Scientist: The surface this binder covers is mostly β-strand, with neighbouring loops and part of a helix. It belongs to [ribosomal protein bS18]-alanine N-acetyltransferase from Oceanospirillales.

The target is: MPIRLMQEEDLAAVMINENAAYDFPWSSSIMASNQKRHYCVVFEAAADSENAGEVLGHAILSTVVDEASVLNIAVSPKAQRQRVGYQLMDDILQYAGSRNCIEVFLEVRESNRPAFTMYHQFGFNEVGVRNNYYPSHQGRENAILLACYL

The starting design, a 91-residue minibinder, is: MDKAQAERLARRLMRELGVDVSAFRLAAVEVAEIGDEVQIFLKFERKSDPDLQVRIRILPEEGGYLLIVFLVDKAARKTEPAQRFYEESEV

Computed backbone of the complex, before any changes:
């Protein structure tokens, strides 16, 4: 399987992917802290591919009580057409189910329309807004809170 | 904010929303490091039917806290859209 648990040794590669995927990435210290506390996975490129051994995506899921939250999900720009985001989401939702979570939450930039399409396909629906939550080049942007019942 | 403070704030909010707080018990309270912030999760279960729940997340926000309230019916597999409330920190 191309998805495996993130190890401490992966953090450098994860940060390369994080910085490539986001204008406002997590810091390496925030990533390291969350790797120790939550369910964290990487999508590793196939051994027979052009990007063999590279981290093409990562995802971080918290579980607290019987609720789960997708804290970070990032796909390398190099990994288009490989359904990396879908596979990561499927893995972390299966994990949340295995932990007997009843719901999964995530936050997404209001402007990120392609992400809404994928999340709706997984059954996520809008349940709230955090005003001016995300930094942006033009100030701050709202986060849309989405939830999926498991 | 510690768990006891979180519980007091959550119960006050429930009363302000018209919830009969005495009909619910606090079933869980957890403090978790989420990304770069600390969030608090509370689960209240109705005493007469534990599948009917009030769930509250308390998140840091500029100048105070954001409280997000979910009404959950586990038996029906339904969660109503969240209600949002802002609480200013005491200076």
């Amino acid at each position: 399987m191309p998805i495996r648990l993130m190890q401490e040794e992966d953090l450098a590669a994860v940060m390369i992917n994080e910085n490539a995927a986001y204008d406002f990435p997590w810091s390496s210290s925030i990533m390291a802290s969350n790797q120790k506390r939550h369910y964290c996975v990487v999508f590793e490129a196939a051994a027979d591919s052009e990007n063999a051994g590279e981290v093409l995506g990562h995802a971080i899921l918290s579980t607290v009580v019987d609720e789960a939250s997708v804290l970070n999900i990032a796909v390398s720009p190099k990994a288009q057409r490989q359904r990396v985001g879908y596979q990561l989401m499927d893995d972390i939702l299966q994990y949340a189910g295995s932990r007997n979570c009843i719901e999964v939450f995530l936050e997404v930039r209001e402007s990120n329309r392609p992400a809404f399409t994928m999340y709706h396909q997984f059954g996520f629906n809008e349940v709230g807004v955090r005003n001016n939550y995300y930094p942006s080049h033009q100030g701050r942007e709202n986060a849309i809170l989405l939830a999926c019942y498991l | 904010m510690d768990k006891a403070q979180a519980e007091r704030l959550a119960r006050r909010l429930m009363r302000e929303l018209g919830v009969d707080v005495s009909a619910f018990r606090l079933a869980a309270v957890e403090v978790a490091e989420i990304g770069d912030e600390v969030q608090i999760f509370l689960k209240f279960e109705r005493k007469s039917d534990p599948d009917l729940q009030v769930r509250i997340r308390i998140l840091p926000e500029e100048g105070g806290y954001l409280l997000i309230v979910f009404l959950v019916d586990k038996a029906a597999r339904k969660t109503e859209p969240a209600q949002r409330f802002y609480e200013e920190s005491e200076v």

Colleague: The structures and outcomes all come from prediction, and none is measured. Every substitution is in the binder, and each mutant is compared with the baseline, the best design so far.

Scientist: How does predicted affinity change with p.Ala28Ser?

Colleague: It holds steady. Ala28, on the binder's first strand, rests against the target's Val65. The more polar serine only grazes it, and some packing elsewhere loosens without evident cost. The baseline stays.

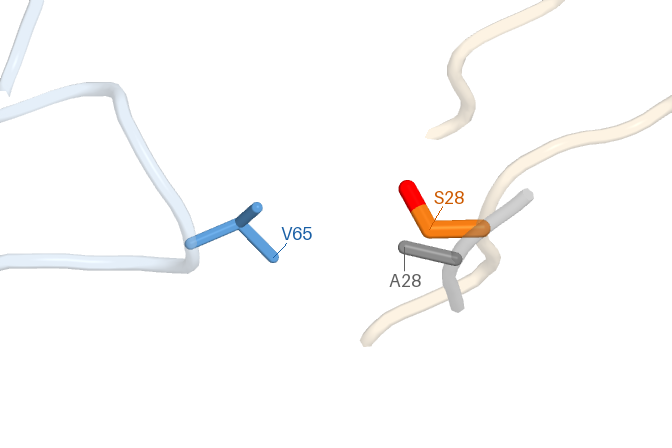
p.Ala28Ser beside target Val65, with the old side chain gray, the new one orange and target residues blue. In every panel, a dashed line is a polar contact in that particular model; the text counts only contacts that most of the models share.

Scientist: True or false: the model favors p.Glu33Asp over the baseline.

Colleague: False; predicted binding is about the same. Although shorter, aspartate keeps this first-strand position's packing and salt bridge with target Arg37, and its backbone hydrogen bond to target His38. Either acid seems to serve, and glutamate stays.

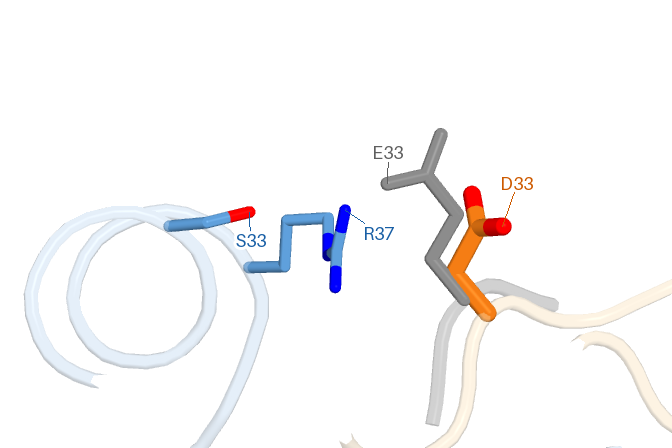
p.Glu33Asp with target Ser33 and Arg37.

Scientist: Is the predicted effect of p.Glu37Trp positive, negative or null?

Colleague: Negative. Glu37, on the second strand, forms a salt bridge with target Arg130, whereas tryptophan lies against target Tyr133. Binder Gly35 also loses its backbone hydrogen bond to target Asn34, so the bulky ring may disturb the adjoining loop. It is dropped.

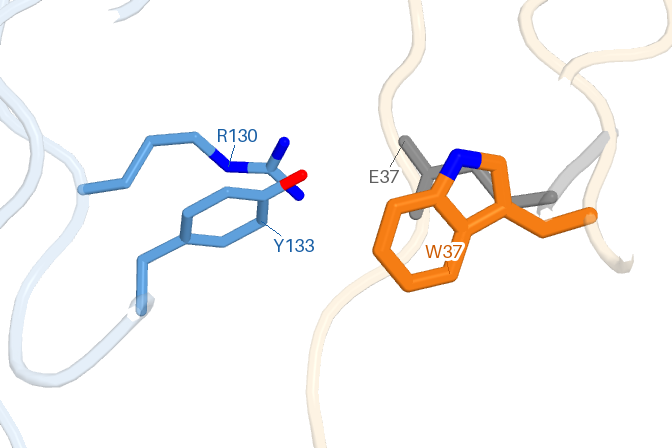
p.Glu37Trp with target Arg130 and Tyr133.

Scientist: What happens to predicted affinity with p.Pro60Leu?

Colleague: It hardly moves. The backbone of Pro60, on the third strand, hydrogen-bonds to target Arg130, while leucine makes no lasting contact. That bond appears dispensable, but the baseline keeps proline.

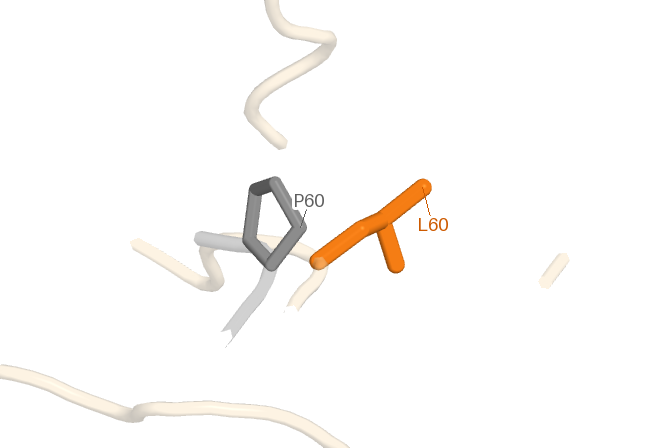
p.Pro60Leu, with no target residue near enough to draw.

Scientist: Would p.Ala28Ser/p.Arg57Asp be expected to favor binding?

Colleague: No, it is predicted to be far worse, and the model cannot place the binder reliably. Arg57, on the third strand, normally forms a salt bridge with target Glu67, hydrogen-bonds to Ser69 and lies against Phe105. Aspartate is short and would bring negative charge toward Glu67. Since p.Ala28Ser alone is neutral, losing arginine is the likely cause. The pair is discarded.

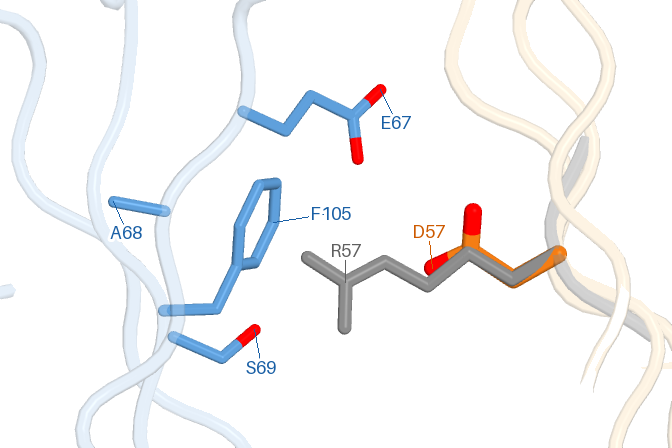
p.Arg57Asp laid onto the earlier design's pose, with target Glu67, Ala68, Ser69 and Phe105.

Scientist: Is p.Arg55Phe/p.Lys74Val positive, negative or null in the model?

Colleague: Positive, and it becomes the baseline. On the third strand, Arg55 pairs with target Asp66 and Glu67 and touches Ile102; phenylalanine simply packs against Glu67. Loop residue Lys74 leans on target Ile102, while valine just brushes Tyr149. The binder's fifth strand also rearranges, with Pro81 and Gln83 taking over contacts to target Val127 and Val129. That may improve the fit, but neither substitution can be credited separately.

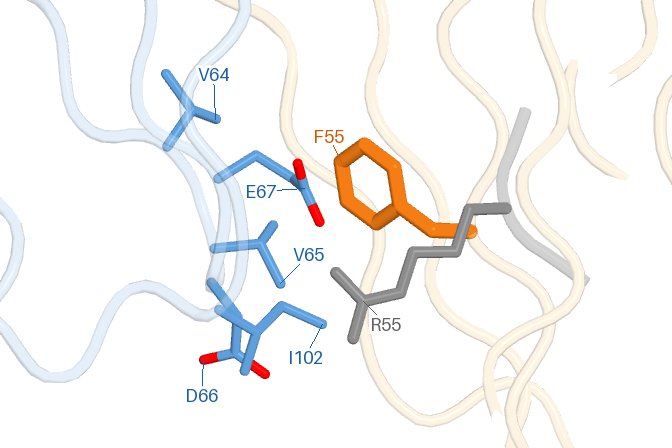
p.Arg55Phe with target Val64, Val65, Asp66, Glu67 and Ile102.

Scientist: Describe the change in predicted affinity with p.Ala32Val.

Colleague: It falls. Both side chains touch target Val64 from the first strand, but with valine, binder Glu30 and Lys43 lose target Val65, and Gly35 loses its bond to target Asn34. The branched side chain probably props apart a close fit, so alanine stays.

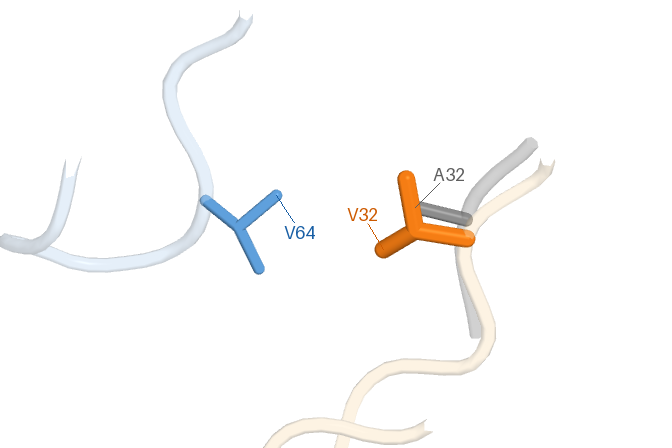
p.Ala32Val against target Val64.

Scientist: True or false: p.Leu59Phe improves predicted binding.

Colleague: False; it is essentially unaffected. Leu59, on the third strand, packs along target Arg130. Phenylalanine does so too and reaches target Phe105. There seems to be room for a ring but no reward, and leucine remains.

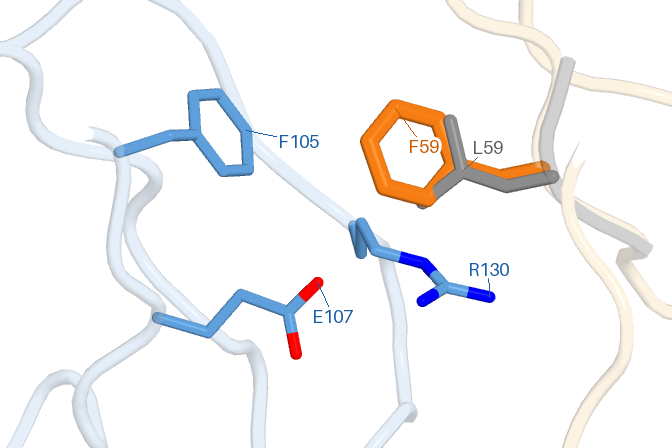
p.Leu59Phe with target Phe105, Glu107 and Arg130.

Scientist: Which way does the prediction go for p.Lys43Phe?

Colleague: It is negative. In this baseline Lys43, on the second strand, lies against target Val65 and forms a salt bridge with Asp66. Phenylalanine touches target Val64, Val65 and Glu67, but forfeits the charge pair, and binder Ala28, Glu30 and Ala32 each lose a contact with those valines. The ring may crowd out its neighbours. Lysine is kept.

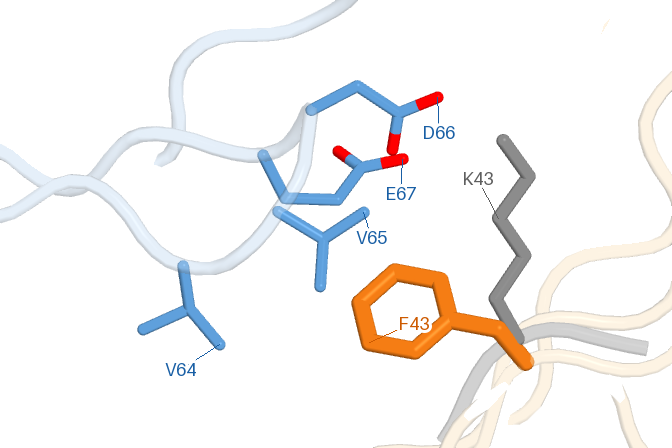
p.Lys43Phe with target Val64, Val65, Asp66 and Glu67.

Scientist: What does p.Val72Arg do to predicted affinity?

Colleague: It rises, giving a new baseline. Val72, on the fourth strand, scarcely reaches target Ile102 and Glu103. Arginine packs against Ile102 and forms salt bridges with target Asp66 and Glu103. Its length and positive charge plausibly suit an acidic patch that valine leaves unused.

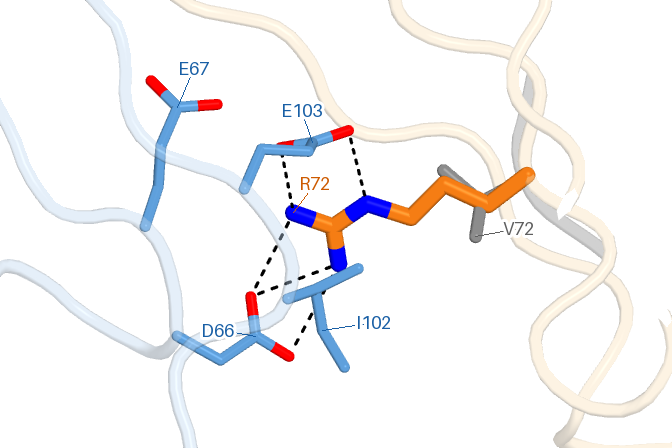
p.Val72Arg with target Asp66, Glu67, Ile102 and Glu103.

Scientist: Does the model favor p.Glu33Ser/p.Glu37Tyr?

Colleague: No, it disfavors the pair, which is dropped. Binder Ser33 keeps the packing and backbone bond but cannot form a salt bridge with target Arg37. Binder Tyr37 gives up target Arg130 and finds no stable partner, while binder Leu59 and Pro60 lose that arginine too. Either substitution could be responsible.

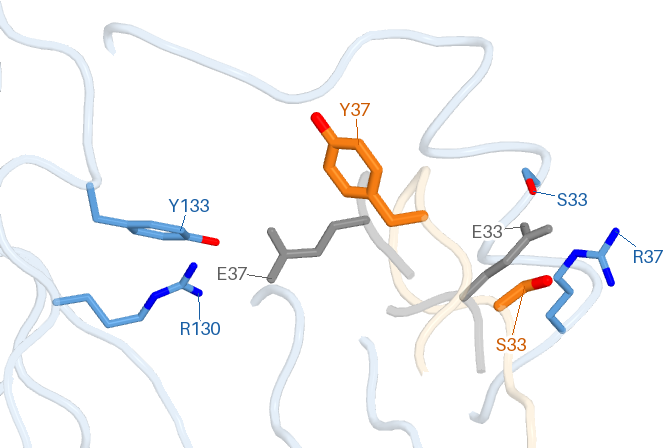
p.Glu33Ser/p.Glu37Tyr with target Ser33, Arg37, Arg130 and Tyr133.

Scientist: Is the computed effect of p.Glu37Lys/p.Glu61Gln positive, negative or null?

Colleague: Null, so the baseline stands. Both salt bridges to target Arg130 go. Lysine makes no persistent contact, but Gln61, in a binder loop, hydrogen-bonds to that arginine and packs against it. Removing Glu37 also takes a negative charge away from target Glu107, which may compensate. This suggests that the aromatic mutants at binder position 37 suffer from more than that lost salt bridge.

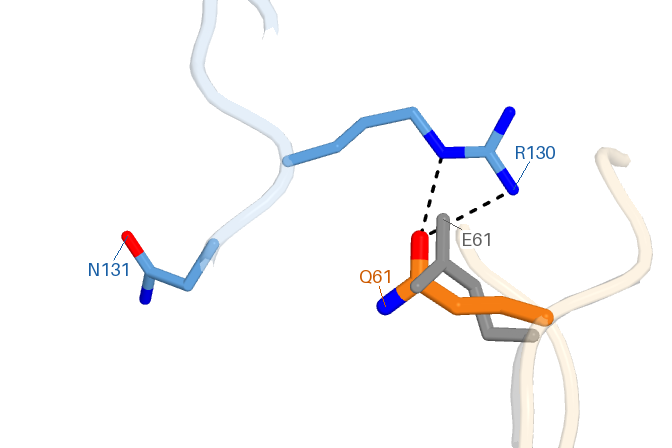
p.Glu61Gln with target Arg130 and Asn131.

Scientist: How does predicted affinity respond to p.Arg57Tyr/p.Arg77Tyr?

Colleague: It falls sharply, with no trustworthy model of the complex, and the pair is rejected. Tyrosine cannot reproduce Arg57's salt bridge to target Glu67. Arg77, on the fifth strand, normally lies against target Tyr149 and hydrogen-bonds to the backbone of Leu150. The effects cannot be separated, though the earlier collapse also involves replacing Arg57, which makes that the stronger suspect.

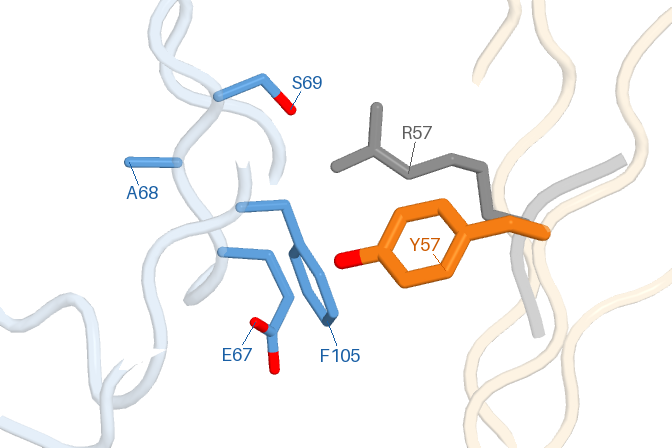
p.Arg57Tyr with target Glu67, Ala68, Ser69 and Phe105.

Scientist: True or false: p.Ile34Leu should favor binding in the model.

Colleague: True, and it is carried forward. Both isomers pack against target Leu71 from the first strand, so the contacts don't explain the gain. Leucine branches farther from the backbone and may simply fit better.

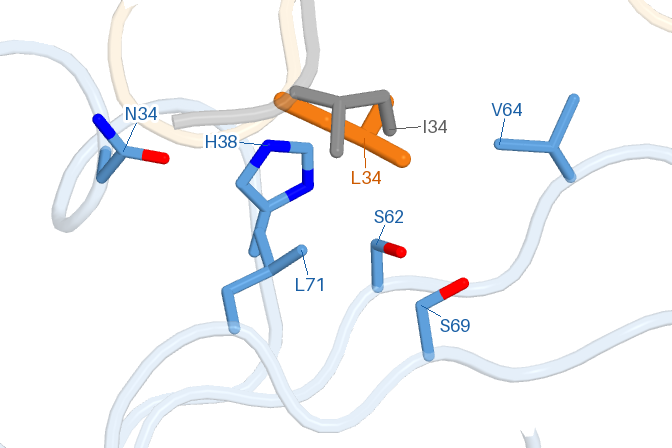
p.Ile34Leu with target Asn34, His38, Ser62, Val64, Ser69 and Leu71.

Scientist: And is p.Leu34Arg predicted to be positive, negative or null?

Colleague: Negative. Arginine keeps target Leu71, adds packing on Val64, hydrogen-bonds to Ser62 and Ser69, and forms a salt bridge with Glu67. But binder Arg57 loses its own bond to Ser69, and Ala32 and Phe70 lose some packing. The newcomer may compete with Arg57, or pay for putting a charge among nonpolar groups. Leucine stays.

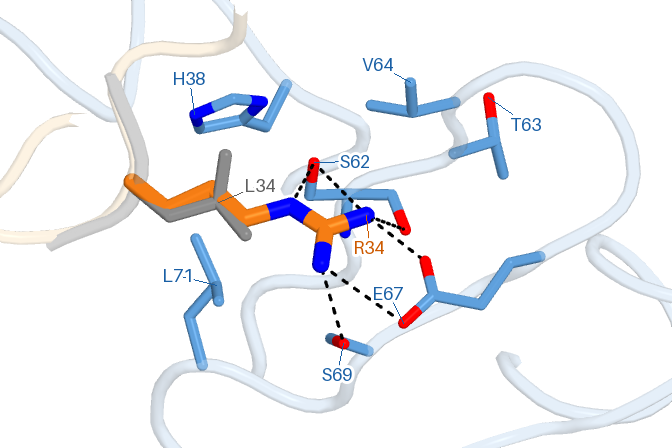
p.Leu34Arg with target residues including Ser62, Val64, Glu67, Ser69 and Leu71.

Scientist: Describe the predicted change with p.Phe70Tyr.

Colleague: Predicted affinity stays level. Phe70, on the fourth strand, nestles among target Glu67, Glu103, Phe105, Val127 and Ala147. Tyrosine adds a hydrogen bond to Glu67 but loses Phe105 and Ala147, apparently an even trade. The baseline keeps phenylalanine.

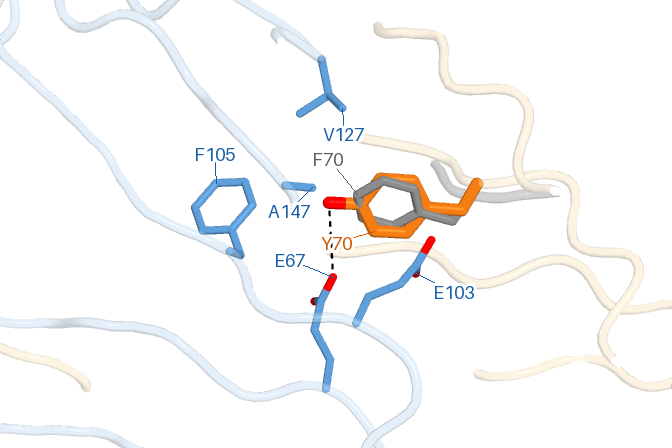
p.Phe70Tyr with target Glu67, Glu103, Phe105, Val127 and Ala147.

Scientist: Would p.Glu33Asp/p.Phe55Glu favor predicted binding?

Colleague: No, it comes out about the same and is not adopted. Asp33 again preserves the contacts with target Arg37 and His38. Glu55 still packs against target Glu67, but loses Val65 and sits near the like charges of Asp66, Glu67 and Glu103. The contacts don't explain why that is tolerated, though the binder's positive side chains may soften the repulsion.

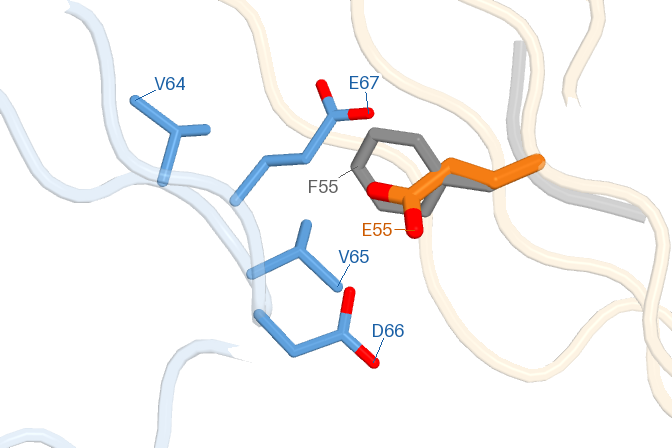
p.Phe55Glu with target Val64, Val65, Asp66 and Glu67.

Scientist: Which design is best overall?

Colleague: The one carrying p.Ile34Leu/p.Arg55Phe/p.Val72Arg/p.Lys74Val. It is predicted to bind far better than the start, and its interface is modelled with confidence.

Its sequence is: MDKAQAERLARRLMRELGVDVSAFRLAAVEVAELGDEVQIFLKFERKSDPDLQVFIRILPEEGGYLLIVFLRDVAARKTEPAQRFYEESEV

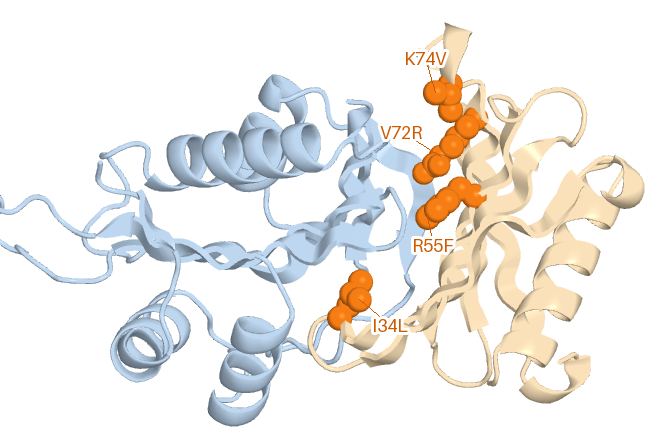
The final complex, with the target pale blue, the binder pale orange and side chains that differ from the start as orange spheres.

Scientist: So what does this target want from a binder?

Colleague: The predictions favor long, positive side chains facing its acidic patch: binder Arg57 for target Glu67, Arg72 for Asp66 and Glu103, and Lys43 for Asp66. They also favor well-fitted nonpolar groups, with a small Ala32 against target Val64, Leu34 against Leu71, and an aromatic ring at binder position 70 near target Val127. An acid at binder position 33 pairs with target Arg37, though its separate value is uncertain. Binder positions 28, 55 and 59 to 61 appear more forgiving.

The predictions argue against replacing Arg57, adding bulk at binder position 32, placing aromatics at 37 or 43, or putting arginine at 34. Extra contacts seem to help only when they leave the neighbouring ones intact.